Substitutions in a minibinder against ribosomal protein uS8

The surface this binder covers on small ribosomal subunit protein uS8, from the Microgenomates group, is a stretch of beta sheet and its adjoining loops. It offers exposed hydrophobic side chains, bordered by glutamates on the strands and basic residues in the loops. The binder is an 89-residue helical miniprotein. All structures and binding effects here come from computation rather than measurement.

Target sequence: MIHQASDLPIRLKNGYLAKKPMIVVAHSKGTVSILELLKENRYISEFEIVEENNKKAITVTLLYTDKKPAITNVKIISKPGRRIYNPVKKLQPVLGGMGMALISTPQGIVTDTKAREVGIGGEVLFYIW

Starting binder: DEEYGADDYDEEEIAVMAQAFVRRRRRRRGESEEDEADDEEIARHAATVRAAVAAGAPPEEIRRSPEFRAMMRLGLRRAQRRERRRARQ

Predicted complex (target, then binder):
């Protein structure tokens, strides 16, 4: 995750705090995988990959319901100098189950819910709620 | 104008957002006539924003412009209408 995934949650948090309708993030396969999960779980409205001058970027449309942001906060867990790997049984519920964790596994990036369903652990990237 | 945060977008973000809005018109399969009309109006404003970026206008001037504000406001309105439609399905 050479830092692209850690930038995404921070940009999401800052975008929602600033009440932006949209943010822009750098393109990567990992970022796209994370954004797909966030869209499925209604933490964002949609995203679109945009190419300009042979460089890809992603616009992310933020989701507000009754003016409330879909993401209240994030907590970065794995960092470049310290990767945090947890077996499934060590995964903590986020806000009593009201949020989710993004986990990088050999089978791809999944949510904590999916990780529990299949019984696979991995590198915990960040929590979001 | 103040219902969304548009006062701190940097030059890179402005350029990418404007390109996305212009391209959205060209890629379109209209979900509704309202979406198509909004996308067309948004694209007109986005083209002006792109020209300002290419001309080197400072980001703070672009952010204050009527075209940038219209682009962002209409884009948000279109997105909210689309979300309400999805919620009813």
């Amino acid at each position: 995750m050479i830092h692209q995934a850690s930038d995404l949650p921070i940009r999401l948090k800052n975008g929602y705090l600033a009440k932006k309708p949209m943010i822009v993030v750098a393109h990567s396969k990992g970022t796209v995988s994370i954004l797909e999960l966030l869209k499925e779980n209604r933490y964002i409205s949609e995203f679109e990959i945009v190419e300009e001058n042979n460089k890809k970027a992603i616009t992310v449309t933020l989701l507000y319901t009754d003016k409330k942001p879909a993401i209240t906060n994030v907590k970065i867990i794995s960092k470049p100098g310290r990767r945090i790997y947890n077996p499934v049984k060590k995964l903590q519920p986020v806000l009593g189950g009201m949020g989710m964790a993004l986990i990088s596994t050999p089978q791809g990036i999944v949510t904590d819910t999916k990780a529990r369903e299949v019984g696979i652990g991995g590198e915990v990237l960040f929590y979001i709620w | 104008d103040e219902e969304y945060g548009a006062d701190d977008y940097d030059e890179e973000e402005i350029a990418v957002m404007a390109q996305a809005f212009v391209r959205r018109r060209r890629r379109r399969r209209g979900e509704s006539e309202e979406d198509e009309a909004d996308d067309e109006e948004i694209a007109r404003h986005a083209a002006t924003v792109r020209a300002a970026v290419a001309a080197g206008a400072p980001p703070e001037e672009i952010r204050r412009s009527p075209e940038f504000r219209a682009m962002m406001r209409l884009g948000l309105r279109r997105a909210q209408r689309r979300e309400r439609r999805r919620a009813r399905q």

At the start, the binder's N-terminal loop lies along target residues Lys19 to Met22, its first helix covers target Met22, Val24 and Val50, and its fourth helix reaches from target Pro21 to Arg42. Substitutions are always in the binder, and each variant is compared with its parent, the best design so far.

Y4D/E13T/M72V in the binding region strongly disfavors predicted binding. In the parent, Tyr4 and Met72 rest on target Pro21, and Glu13 lies against target Val24. The variant cannot be placed reliably on the target. Loss of hydrophobic cover around the proline is a plausible cause, but the substitutions cannot be judged separately.

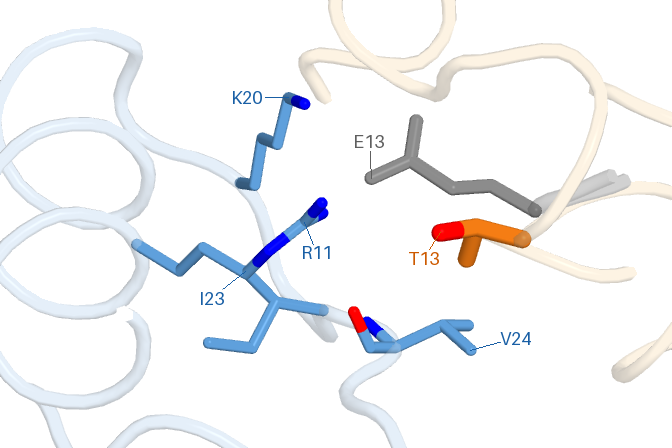
E13T overlaid on the parent's pose near target Arg11, Lys20, Ile23 and Val24, with the old side chain gray, the new one orange and target residues blue. In every panel, a dashed line is a polar contact in that particular model; some don't hold up in repeat predictions, and the text doesn't count them.

With A20G/R24L/M72L included, the binder is expected to track the parent closely. Leu24 gives up the arginine's salt bridge to target Glu48, Gly20 only grazes target Val50, and Leu72 takes over on target Pro21. Several N-terminal loop contacts also disappear, so the contacts do not explain the even result. The starting design remains the parent.

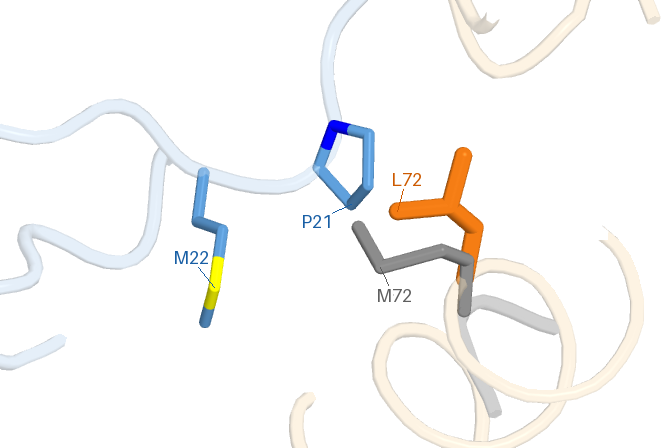
M72L beside target Pro21 and Met22.

On assessment of D10S/Q80E/A87R, the binder is predicted to outperform the parent. None of these positions had a steady contact, and now Glu80 and Arg87 merely brush target Tyr64 and Thr65, respectively. Elsewhere, binder Arg78 gains a salt bridge to target Glu46 and binder Arg86 settles against target Arg42, though other contacts lapse. The benefit may therefore be indirect. All three substitutions carry forward.

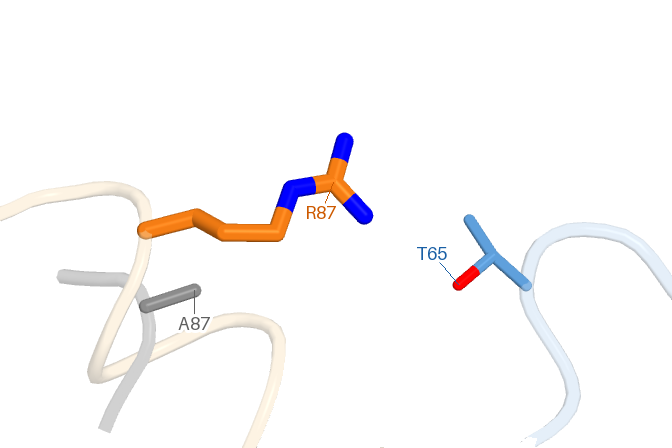
A87R beside target Thr65.

Once I14T/A46R/E83Q is introduced, the modelled interaction weakens sharply. The binder shifts, with Thr14 hydrogen bonding to the backbone of target Lys19 and Arg46 pairing with target Glu48, both from previously unengaged positions. Gln83, however, loses the glutamate's salt bridge to target Arg42 and its packing on target Leu63. The new contacts apparently fail to repay the disruption, and the parent stays.

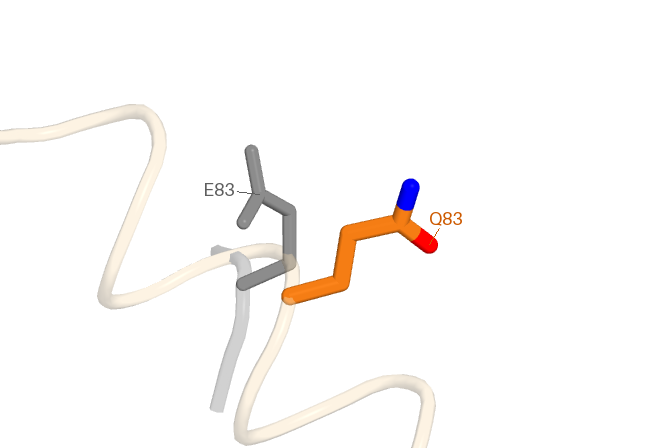
E83Q, with the parent overlaid on the variant's pose.

A6Y in the binder's N-terminal loop favors predicted binding. Ala6 had no steady contact, and the tyrosine only skims target Pro21, but binder Tyr4 now reaches target Lys19 and binder Gln19 regains target Val50. The ring may help seat the loop. This variant becomes the parent.

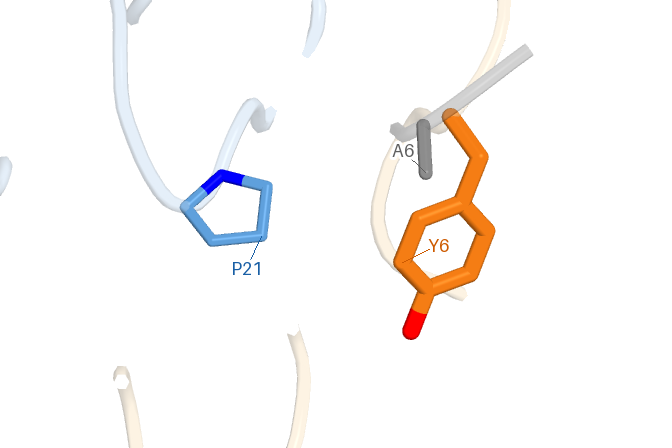
A6Y beside target Pro21.

As long as D1Y/G5Y/A20N is included, the binder is expected to fall far short of the parent. No dependable binding mode emerges. In the parent, Asp1 is unengaged, Gly5 makes backbone hydrogen bonds with target Ala18 and Lys19, and Ala20 sits just off the target's sheet. Glycine permits close backbone approaches, so a ring at position 5 could obstruct the loop, though Asn20 may also fit poorly.

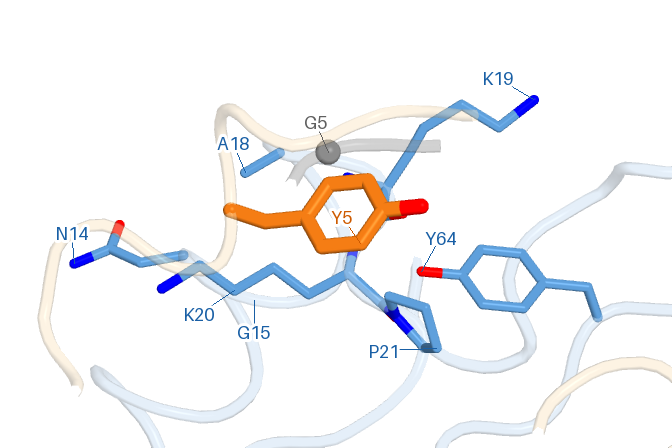
G5Y overlaid on the parent's pose, near target residues including Ala18, Lys19 and Tyr64.

Assessed alone, V16A underperforms the parent in the prediction. Val16 spans target Val24, Val50 and Ala57, whereas alanine reaches only Val24. The branched side chain probably fills this hydrophobic patch in a way a methyl group cannot, and valine stays.

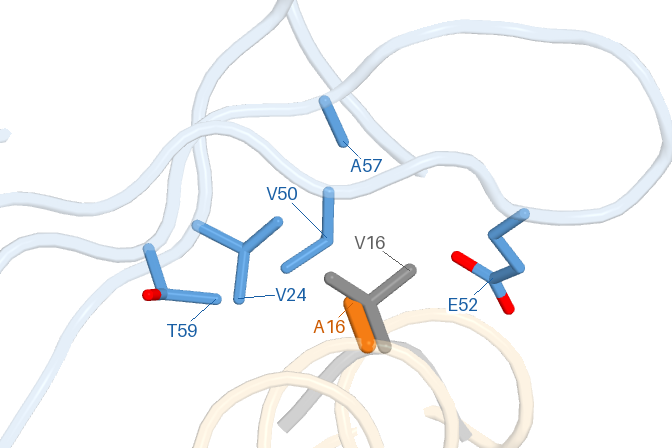
V16A among target Val24, Val50, Glu52, Ala57 and Thr59.

Once Q19I is introduced, the computed interaction persists essentially unaltered. Isoleucine keeps the packing on target Val50 and Glu52 but loses glutamine's hydrogen bonds to target Glu52 and the Glu51 backbone. Binder Arg23 picks up both partners, which may compensate. The parent keeps Gln19.

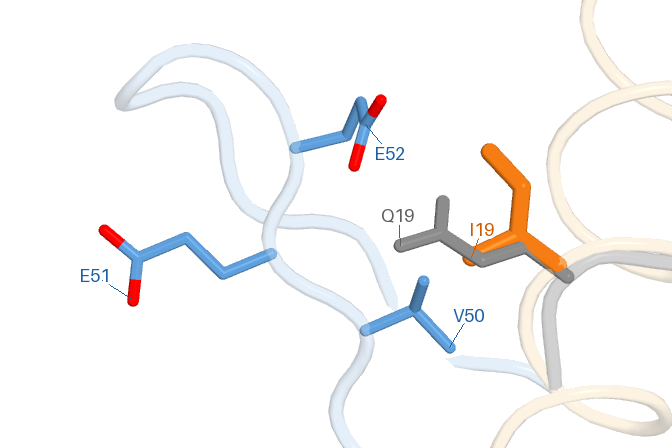
Q19I beside target Val50, Glu51 and Glu52.

Y9W/E13I/M17F within the binding region heavily disfavors modelled binding. The parent's Tyr9 leans on target Lys20 and hydrogen bonds to the backbone of target Met22, while its Glu13 and Met17 cover target Val24. The variant finds no trustworthy placement. All the replacements are hydrophobic, which suggests that shape and hydrogen bonding also matter here.

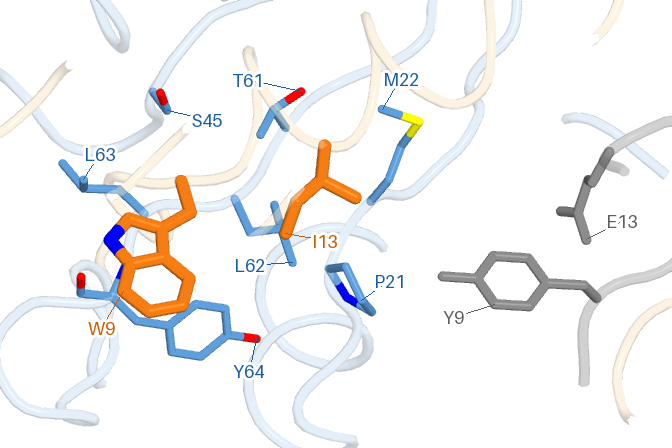
Y9W and E13I overlaid on the parent's pose, with target residues including Pro21, Met22 and Tyr64.

With M17V/L76I/E80K included, the binder is predicted to underperform the parent. Val17 keeps target Met22 but loses Val24, and Ile76 keeps target Pro21 but loses Tyr64. Lys80, like the glutamate before it, hardly meets the target. The beta-branched replacements seem to lack the reach of methionine and leucine, and the variant is dropped.

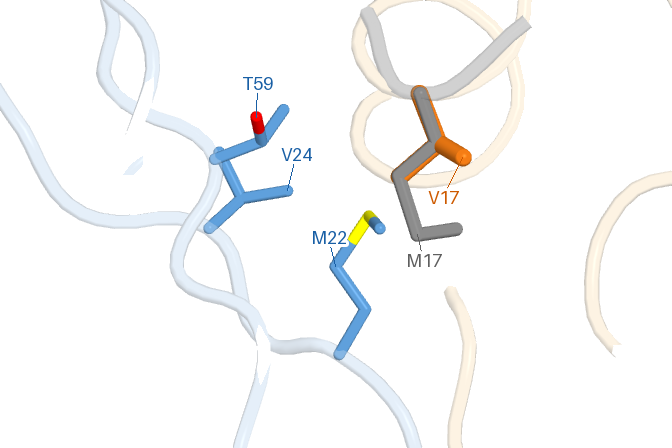
M17V beside target Met22, Val24 and Thr59.

When E3D/L76W/R86Y is assessed, its computed binding falls below the parent's. Asp3 loses a marginal contact with target Lys19, Trp76 covers target Pro21 and Tyr64 as leucine did, and Tyr86 stays on target Arg42 without arginine's like charge. Binder Arg87 loses its hydrogen bond to target Thr65. These modest changes do not clearly explain the decline.

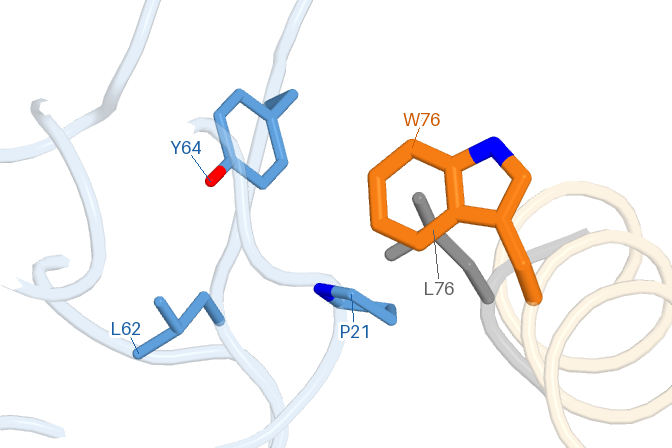
L76W beside target Pro21, Leu62 and Tyr64.

Once M72L/E80L/R87W is introduced, the predicted interaction strengthens. Leu72 adds target Met22 to the existing Pro21 contact, Leu80 packs against target Leu63 where glutamate only grazed Tyr64, and Trp87 leaves target Thr65 to lie on Glu40 and Arg42. Binder Arg86 also trades its closeness to the like-charged target Arg42 for a hydrogen bond to the backbone of target Ser45. Better packing and less repulsion may both contribute, and all three substitutions pass into the new parent.

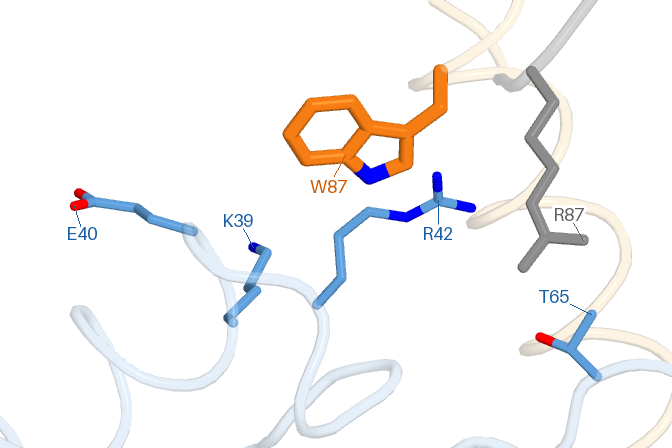
R87W with target Lys39, Glu40, Arg42 and Thr65.

Y4F in the binding loop has a neutral influence on predicted binding. Phenylalanine keeps tyrosine's contacts with target Pro21 and Tyr64 and adds Lys19, so the hydroxyl looks dispensable. The parent is unchanged.

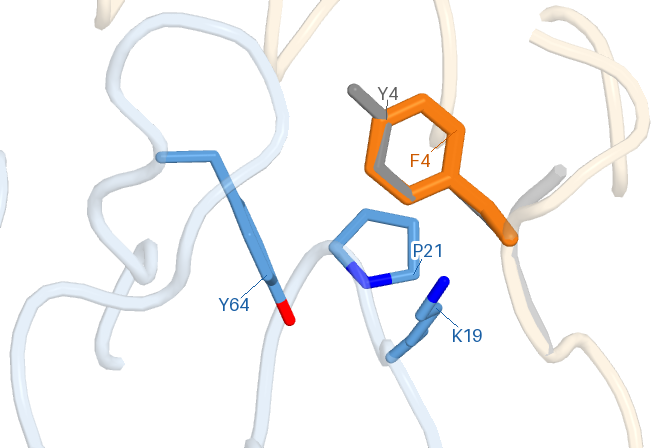
Y4F beside target Lys19, Pro21 and Tyr64.

As long as E12D is included, the binder is expected to stay level with the parent. The shorter aspartate loses the salt bridge to target Lys55. That pair probably contributes little, as is common for solvent-exposed charges. Glu12 is retained.

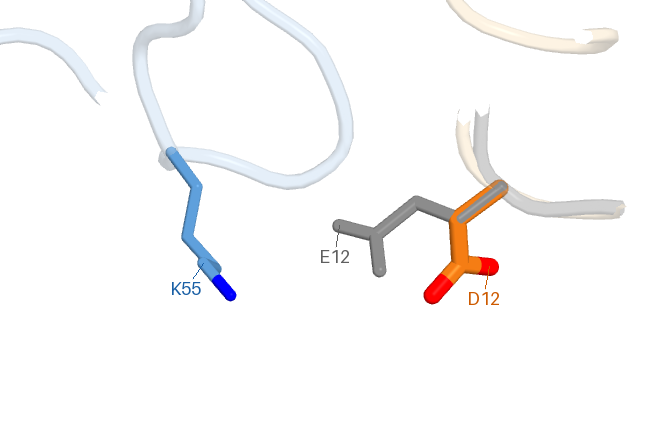
E12D beside target Lys55.

Assessed with Y4W, the binder performs like the parent in the prediction. The larger ring stays on target Tyr64 and exchanges target Pro21 for Lys19, while binder Asp8 loses its salt bridge to target Lys20. Position 4 appears to accept various aromatic rings, and tyrosine stays.

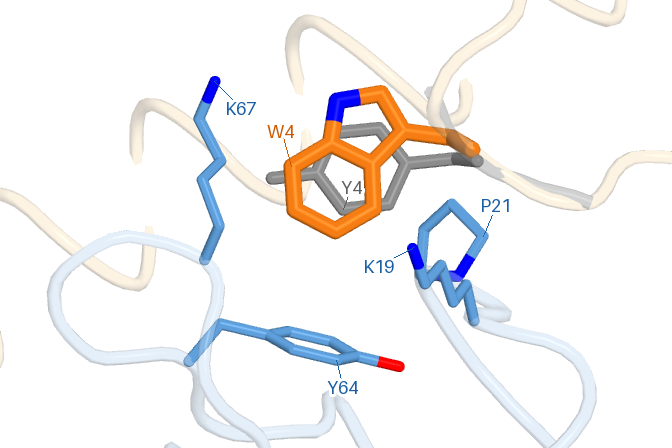
Y4W with target Lys19, Pro21, Tyr64 and Lys67.

Once Y4L/V16G/M17W is introduced, the computed interaction weakens greatly. The variant has no reliable bound arrangement. It removes the ring that lay on target Pro21 and Tyr64, strips the side chain from the target's Val24, Val50 and Ala57 patch, and puts a bulky indole by target Met22. Harm from Gly16 would agree with V16A, and glycine also destabilizes helices, but the other substitutions may share the blame.

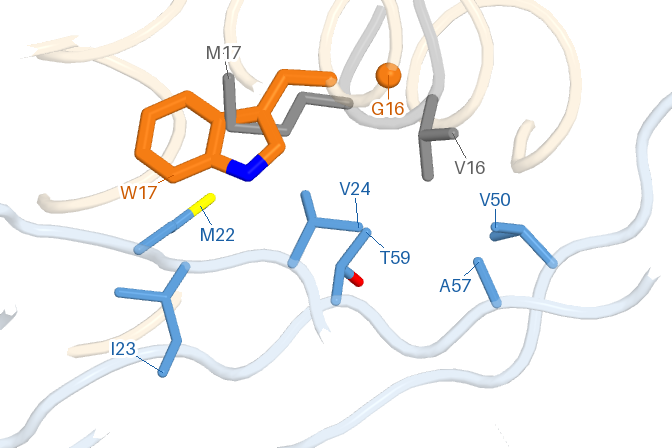
M17W and V16G with target residues including Met22, Val24, Val50 and Ala57.

G5I/Y9G/A20M in the binding region is predicted to disfavor binding severely. Again the binder cannot be positioned with confidence. Ile5 could disturb glycine's backbone pairing with target Ala18 and Lys19, Gly9 removes the ring that lay on target Lys20 and Met22, and Met20 adds bulk where alanine already skirted the sheet. Their individual effects are unresolved.

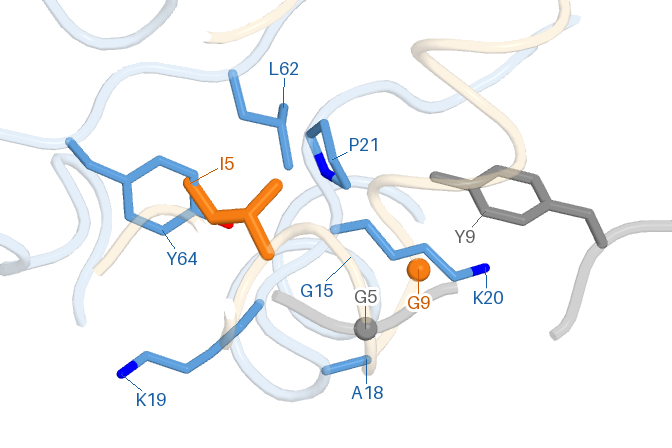
G5I and Y9G overlaid on the parent's pose, near target residues including Ala18, Lys19, Lys20 and Pro21.

The best design overall carries A6Y/D10S/M72L/Q80L/A87W relative to the start. It is predicted to bind far better than the starting design, with a confidently modelled interface.

Final binder: DEEYGYDDYSEEEIAVMAQAFVRRRRRRRGESEEDEADDEEIARHAATVRAAVAAGAPPEEIRRSPEFRAMLRLGLRRALRRERRRWRQ

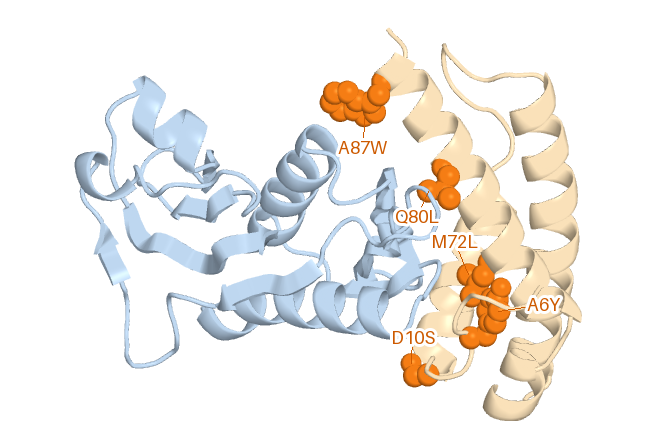
The final complex, with the target pale blue, the binder pale orange and side chains that differ from the start as orange spheres.

For this target, the predictions favor a closely fitted hydrophobic center. Binder Val16, over target Val24, Val50 and Ala57, has the most direct support. Binder Met17 on target Met22 and Val24, and binder Leu76 on target Pro21 and Tyr64, also look worth keeping, although they change only in combinations. In the binder's loop, the predictions favor an aromatic ring at position 4 and tyrosine at 6, with Gly5 and Tyr9 hydrogen bonding to the target's backbone. On the fourth helix, they favor Leu72, Leu80 and Trp87 as a group, alongside Arg82 and Glu83 paired with target Glu46 and Arg42.

Binder positions 12 and 19 tolerate the substitutions tried. The predictions argue against shrinking Val16 and, less certainly, against adding bulk at Gly5 or Ala20, replacing Tyr9, reshaping Met17 or Leu76, or removing the charge of Glu83.